# Changing a nanobody's contacts with a bacterial cupin

Our target was a bacterial protein known as a cupin 2 conserved barrel domain-containing protein. The site spanned strands and loops, with several arginines alongside acidic and nonpolar side chains.

The target sequence: MVRRRHWIRLDLVLAASELVQRNEEIIKRMRSDGSSRETLADYGAGGNSHRLRFIRRDRDGVPEIHQDIIDVVFIQSGNGTVHFGGEMIGQSNVPGARINDGAQISITAGDVLHIPARMPHAYLTAGNDHISYVLVRMPAFLSN

The starting nanobody: EVQLVESGGGLVQAGGSLRLSCVASGITIANDYMAWYRQPPGNERDWVATIKGDNTDYADSVKGRFTVSRDNAKNTLYLQMNSLEPEDTATYYCWDEFETIWGQGTLVTVSS

A model of the two together, with the target as the first chain:
Amino acid sequence: MVRRRHWIRLDLVLAASELVQRNEEIIKRMRSDGSSRETLADYGAGGNSHRLRFIRRDRDGVPEIHQDIIDVVFIQSGNGTVHFGGEMIGQSNVPGARINDGAQISITAGDVLHIPARMPHAYLTAGNDHISYVLVRMPAFLSN
Amino acid sequence: EVQLVESGGGLVQAGGSLRLSCVASGITIANDYMAWYRQPPGNERDWVATIKGDNTDYADSVKGRFTVSRDNAKNTLYLQMNSLEPEDTATYYCWDEFETIWGQGTLVTVSS
């Protein structure tokens, strides 16, 4: 096989097999809330604020709401549910917070989610072993 | 470990001033969307001020009295509070929207 010439410079490349390995290794850093996270890339300097994270949840997550942040989520392994919309009760990412009403949708490896700004959401394992995902978190800029 | 640690709260007379600090560690906050919230005794957390880059915004109840700012060299967010009123009594929390984390809070008590 002829080796392909690479004139394109890539900042970050994560192979699917590496993501599988990271999902297993991140268990060692499991927090008491049943979640673990690792920053894959942080582009915050120079006026950009988008970030890439790998997140694993072995228990139901606490609801979050972001005022001016969009999340694009690539489910990597496991199964679960996203509870979204409705009304946020309590404070974002503080134990005891909940979503009143709203909707739930099942998620599994290979799914892609777009979570707009100001939408309450929670990642639920829903009795499954885990749910893991790559998160691209970016500003929801409102141009003048 | 990513942390936000507030300080500068205390007891102050009405009409007085305080400056709150929120020191971040484990992240660089220079371009983060940061905010101050406050929780009056027995109430929910209320939004106070937001900073996004060089842009700031304030709740109507604090406009003209409070100023949010950021010192990137010290990785610190500030809230300058002037002309304090008893209604400003609350625990003040620092919030980083990208990290979705709160600080531990710092108590401000304004006596009449």

None of these binders was made or tested, so all structures and outcomes were computed, not measured. Numbering runs sequentially along each chain rather than by an antibody scheme.

At the start, the binder's CDR1 and CDR3 loops made most of the contacts, with Asp32 forming a salt bridge to target Arg51, and Glu99 to target Arg51 and Arg53. Each round changed the best binder so far, the current lead, and was judged against it.

## Round 1: asparagine 55 to glutamine, threonine 100 to leucine

Binder Asn55, in CDR2, had no lasting contact, while Thr100, in CDR3, rested against target His66 and hydrogen-bonded through its backbone to Asn93. The pair came out ahead in the prediction and became the current lead. Leu100 kept the backbone bond and lay against target Glu64 and Arg137; Gln55 found no partner. Leucine may have suited the hydrocarbon stretches of those charged side chains, though neither change was made alone.

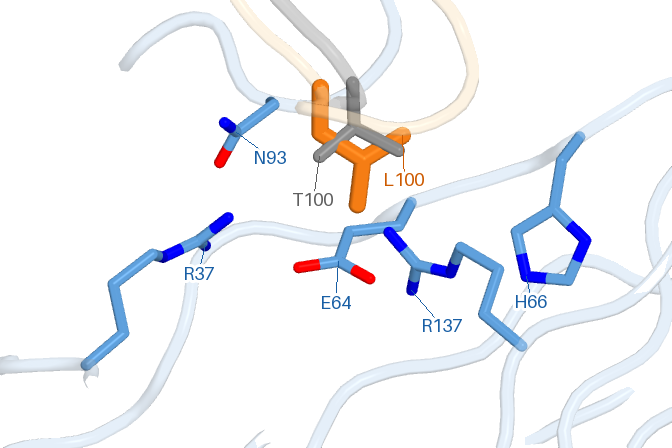
Threonine 100 to leucine, old side chain gray and new orange, with target residues including Glu64, His66 and Arg137 in blue. In every panel, a dashed line is a polar contact in that particular model; the text counts only contacts that most of the models share.

## Round 2: tyrosine 33 to valine

In CDR1, the binder's Tyr33 lay across target Asp68, Ile69 and Pro139. Valine came out behind in the prediction and was dropped. The variant could not be placed reliably, so lost coverage of that patch was only a possible reason.

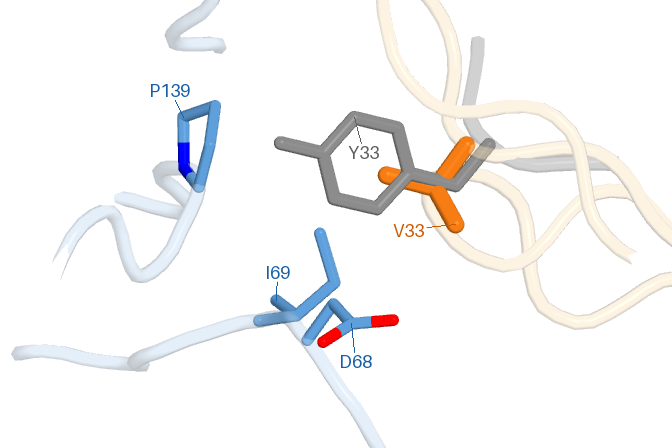
Tyrosine 33 to valine, beside target Asp68, Ile69 and Pro139.

## Round 3: tyrosine 33 to lysine, aspartate 57 to asparagine, leucine 100 to threonine

Binder Tyr33 covered that same patch, Asp57 in CDR2 had no regular partner, and Leu100 touched target Glu64 and Arg137. The prediction came out about level, and the current lead stayed. Neither Lys33 nor Asn57 held a contact, but Thr100 hydrogen-bonded to target Glu64 and Arg137, perhaps offsetting the missing ring.

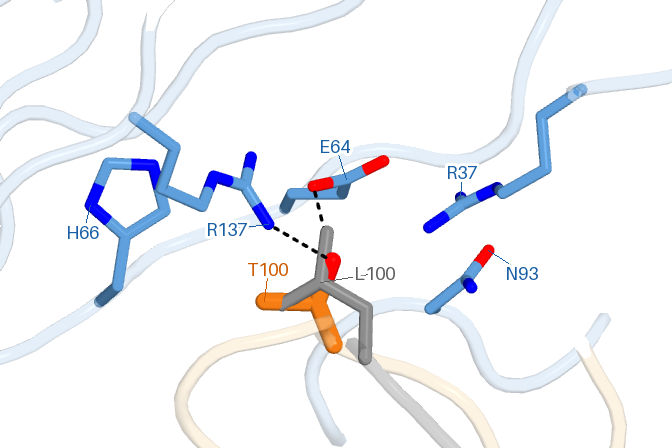
Leucine 100 to threonine, near target Glu64, His66 and Arg137.

## Round 4: lysine 52 to histidine, tryptophan 95 to arginine, glutamate 97 to phenylalanine

Binder Lys52, in CDR2, formed a salt bridge with target Asp68. In CDR3, Trp95 touched target Ser92, and Glu97 hydrogen-bonded to the target backbone at Gln67 and Asp68. This set came out far behind in the prediction and was discarded. No dependable pose emerged; losing those polar links may have hurt, but no single change could be blamed.

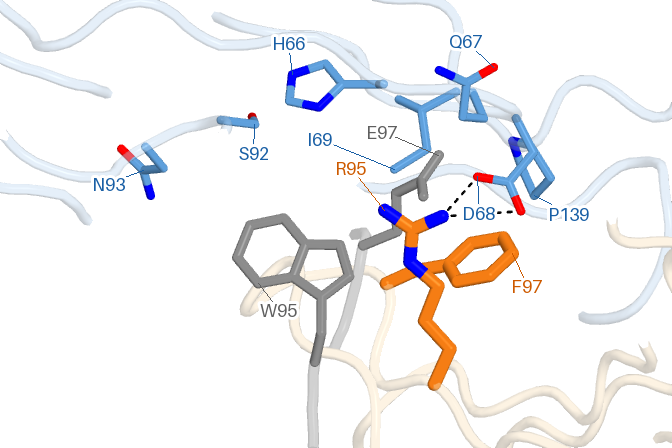
Glutamate 97 to phenylalanine and tryptophan 95 to arginine, near target Gln67, Asp68 and Ser92.

## Round 5: glutamate 99 to leucine, leucine 100 to valine

The binder's Glu99 paired with target Arg51 and Arg53, while Leu100 leaned on target Glu64 and Arg137. The prediction put the variant far behind, so the current lead stood. Its placement was uncertain, but removing a negative charge beside arginines was a plausible cost.

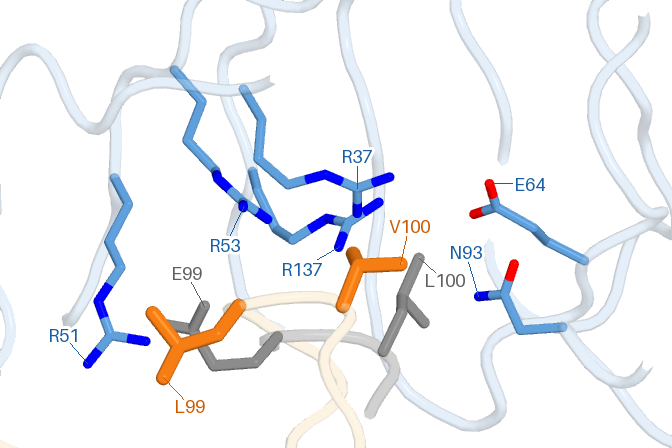
Glutamate 99 to leucine and leucine 100 to valine, near target Arg51, Arg53 and Glu64.

## Round 6: phenylalanine 98 to aspartate

In CDR3, binder Phe98 sat against target Arg51, Ile69, Arg137 and Pro139. Aspartate came out far ahead in the prediction and was carried forward. The pose shifted, and Asp98 formed salt bridges with target Arg51 and Arg137, while binder Tyr33 let go of target Asp68 and Pro139. Matching the arginines' charge was apparently worth more than covering them with a ring.

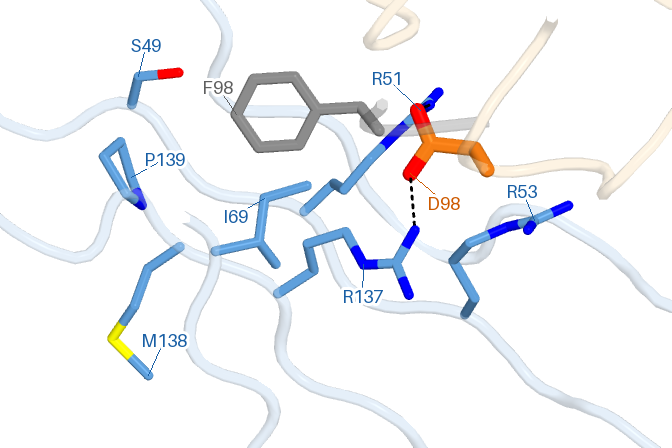
Phenylalanine 98 to aspartate, among target Arg51, Arg53 and Arg137.

## Round 7: aspartate 32 to phenylalanine, glutamate 99 to valine, leucine 100 to phenylalanine

Binder Asp32 paired with target Arg51, Glu99 now bridged target Arg31 and Arg53, and Leu100 touched target Glu64. Together the changes fell far behind in the prediction, and none was kept. There was no trustworthy pose, although trading acids for nonpolar side chains probably sacrificed attraction to the arginines.

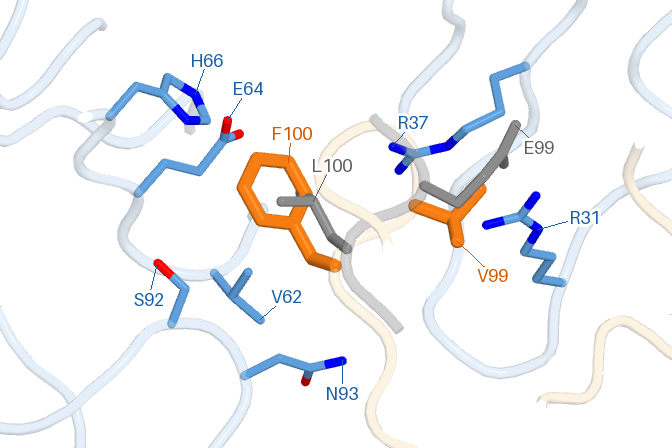
Leucine 100 to phenylalanine and glutamate 99 to valine, overlaid on the earlier design's pose, near target Arg31, Arg37 and Glu64.

## Round 8: tyrosine 33 to phenylalanine, aspartate 98 to glutamate

Binder Tyr33 touched target Ile69, and Asp98 bridged target Arg51 and Arg137. These conservative changes came out behind in the prediction and were set aside. Yet Phe33 touched more of the target, including Met138 and Pro139, and Glu98 added a salt bridge to target Arg53. The new contacts did not explain the result.

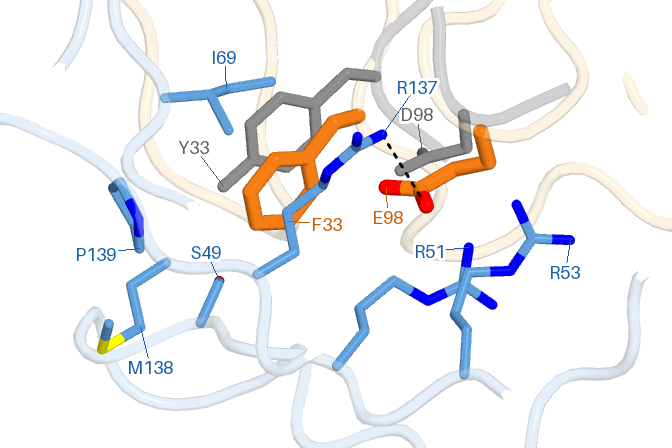
Aspartate 98 to glutamate and tyrosine 33 to phenylalanine, near target Arg51, Arg53 and Ile69.

## Round 9: tyrosine 33 to valine

In the shifted pose, binder Tyr33 rested only on target Ile69. This time valine finished far behind in the prediction, and tyrosine stayed. With no reliable placement for the variant, the contacts could not account for so large a loss.

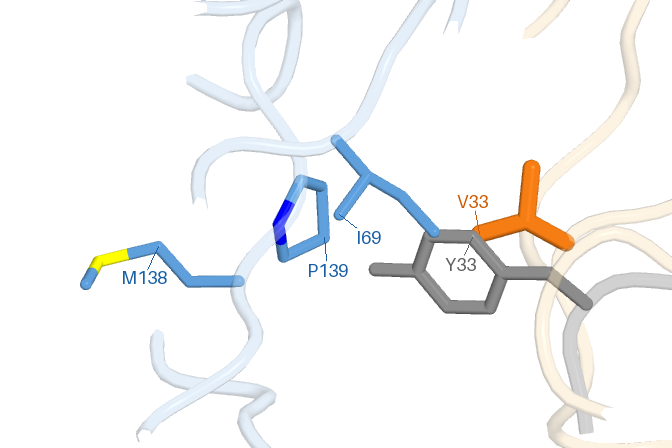
Tyrosine 33 to valine, beside target Ile69, Met138 and Pro139.

## Round 10: alanine 30 to aspartate, isoleucine 101 to valine

Binder Ala30, in CDR1, grazed target Asp42 and Arg51; Ile101, in CDR3, brushed target Arg31 and Asn93. In the prediction the pair came out far behind, and it went no further. Neither new residue held a contact, and binder Lys52 lost its salt bridge to target Asp68, suggesting an indirect effect.

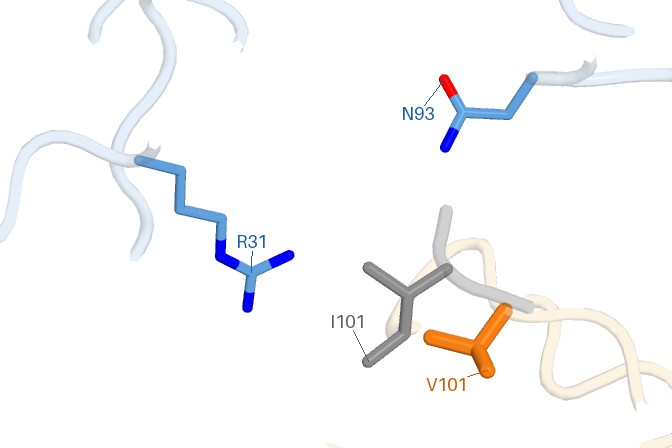
Isoleucine 101 to valine, with target Arg31 and Asn93.

## Round 11: aspartate 32 to asparagine, leucine 100 to isoleucine

Binder Asp32 still paired with target Arg51, and Leu100 met target Glu64 and Asn93. The variant came out far behind in the prediction, leaving the current lead in place. Its pose was unresolved. Both changes preserved size, so the lost charge or the altered branching could have been responsible.

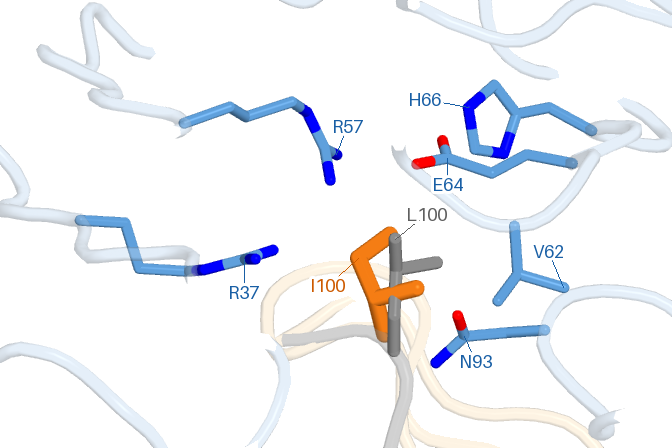
Leucine 100 to isoleucine, near target Glu64, His66 and Asn93.

## Round 12: leucine 100 to threonine

The binder's Leu100 lay against target Glu64, its backbone bonded to Asn93. Restoring threonine alone landed far behind in the prediction, so leucine remained. Thr100 kept the backbone bond and hydrogen-bonded to target Arg37, but left Glu64, while binder Asp98 lost its own bond to Arg37. Leucine seemed to help seat the loop in this pose.

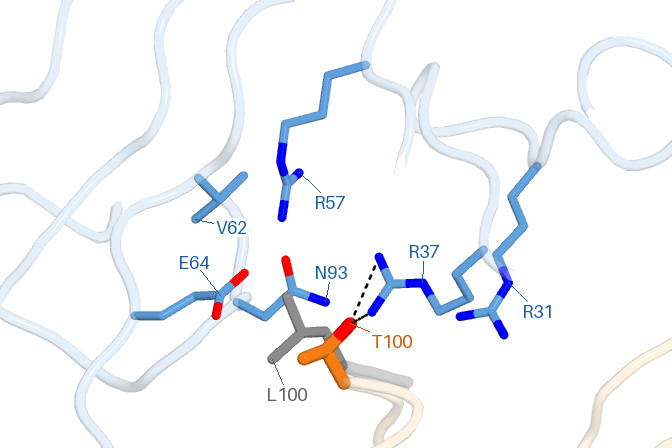
Leucine 100 to threonine, near target Arg37, Glu64 and Asn93.

## Round 13: aspartate 57 to asparagine, glutamate 97 to aspartate

Binder Asp57 had no persistent contact, and Glu97 hydrogen-bonded to target His66. The two changes came out ahead in the prediction, and both entered the current lead. Asn57 hydrogen-bonded to target Asp68 and touched Phe141. Asp97 kept target His66, adding contact with Ile69 and a backbone bond to Arg137. A neutral amide probably approached Asp68 more easily than an acid, though the credit could not be divided.

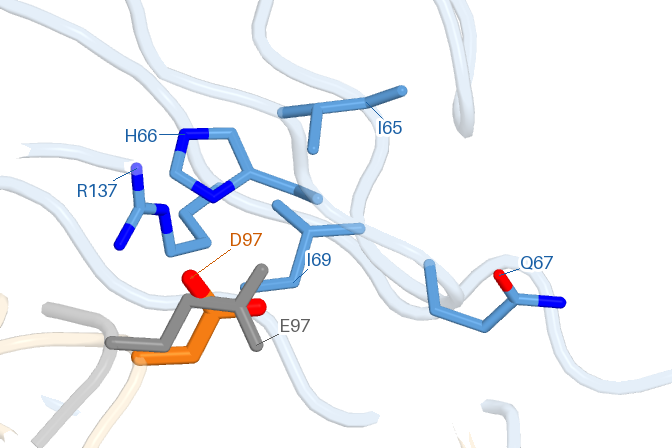
Glutamate 97 to aspartate, near target His66, Ile69 and Arg137.

## Round 14: threonine 56 to valine, asparagine 57 to serine, aspartate 97 to alanine

Binder Thr56 skimmed target Phe141, while Asn57 and Asp97 hydrogen-bonded to target Asp68 and His66, respectively. The prediction left this trio far behind, and it was dropped. Val56 held no contact, Ser57 kept only target Phe141, and Ala97 only its backbone bond to target Arg137. The missing side-chain hydrogen bonds were a likely cost.

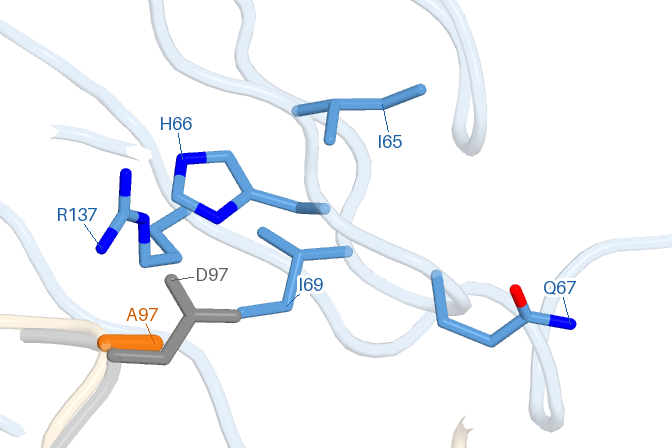
Aspartate 97 to alanine, near target His66, Ile69 and Arg137.

## Round 15: tyrosine 33 to asparagine

By now binder Tyr33 touched target Ile69, Arg137, Pro139 and Phe141. Asparagine came out far behind in the prediction and was not kept. It reached only Ile69, presumably leaving a largely nonpolar patch uncovered with nothing else to compensate.

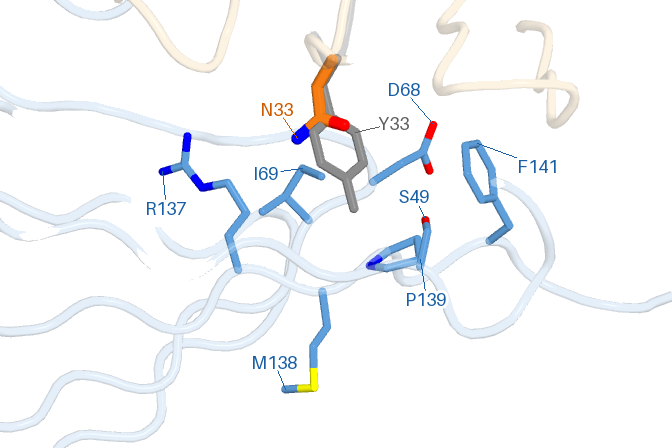
Tyrosine 33 to asparagine, near target Ile69, Pro139 and Phe141.

## Round 16: tyrosine 33 to isoleucine, tryptophan 95 to asparagine

Binder Tyr33 covered the same surface, and Trp95 rested on target Ser92. The current lead stayed, as this pair finished far behind in the prediction. Ile33 retained only target Ile69 and Pro139, and Asn95 had no stable partner. Losing either ring might have mattered.

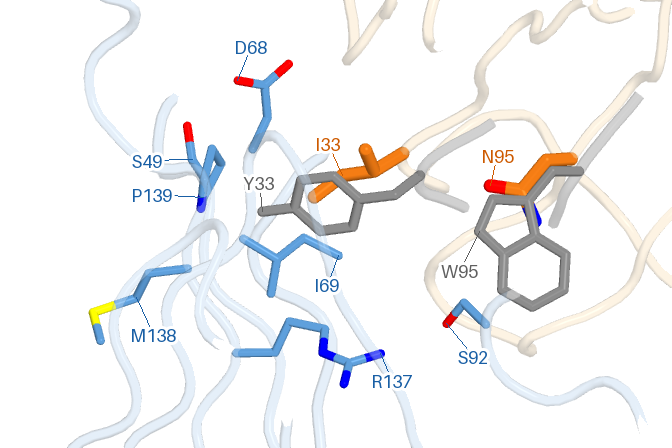
Tyrosine 33 to isoleucine and tryptophan 95 to asparagine, near target Ile69, Ser92 and Pro139.

## Round 17: tyrosine 33 to valine, lysine 52 to phenylalanine, aspartate 54 to glycine

Binder Tyr33 still lay on the patch around target Pro139. In CDR2, Lys52 touched target Phe141 and sat near the like charge of Arg51, while Asp54 grazed target Gly46. The combination came out ahead in the prediction and became the current lead.

Val33 touched only target Ile69, but Phe52 spread across target Ser49, His50, Arg51, Ile69, Arg137, Met138, Pro139 and Phe141. Gly54 made backbone hydrogen bonds to target Gly44 and Ser49. The new ring plausibly took over the tyrosine's job while removing a repulsion, which would explain why valine was now tolerated, though the gain belonged to the whole set.

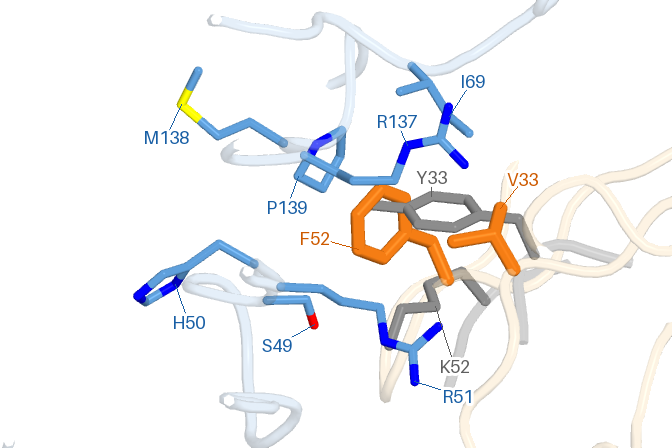
Lysine 52 to phenylalanine and tyrosine 33 to valine, near target Arg51, Ile69 and Pro139.

## The changes carried forward

That design was the best overall, far ahead of the start in the prediction and with a confidently modelled interface. Its new residues were Val33, Phe52, Gly54, Gln55, Asn57, Asp97, Asp98 and Leu100.

The final sequence: EVQLVESGGGLVQAGGSLRLSCVASGITIANDVMAWYRQPPGNERDWVATIFGGQTNYADSVKGRFTVSRDNAKNTLYLQMNSLEPEDTATYYCWDDDELIWGQGTLVTVSS

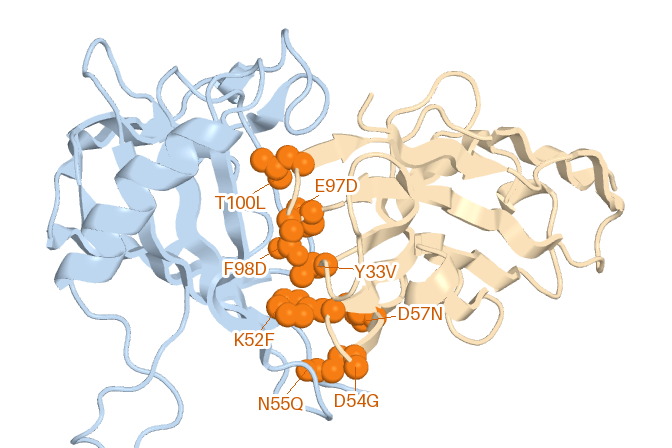
The final complex, target pale blue and binder pale orange, with side chains that differ from the start as orange spheres.

## What this target wanted from a binder

So what did the predictions favor? First, acids facing the target's arginines. Aspartate at binder position 98 was the clearest case, finally bridging target Arg51, Arg53 and Arg137. Binder Asp32 and Glu99 joined that network, and every variant lacking either fell far behind, although always with other changes present.

Second, they favored an aromatic ring over target Ile69, Pro139 and Phe141, supplied by binder Tyr33, or by Phe52 together with Val33 and Gly54. Around it, they favored binder Leu100 against target Glu64, and the hydrogen-bonding side chains of Asn57 and Asp97 toward target Asp68 and His66.

They argued against stripping the acids, against threonine at binder position 100 once Asp98 was present, and against shrinking residue 33 without compensation. Even conservative swaps and extra contacts did not guarantee better predicted binding, so each change had to be judged alongside its neighbours.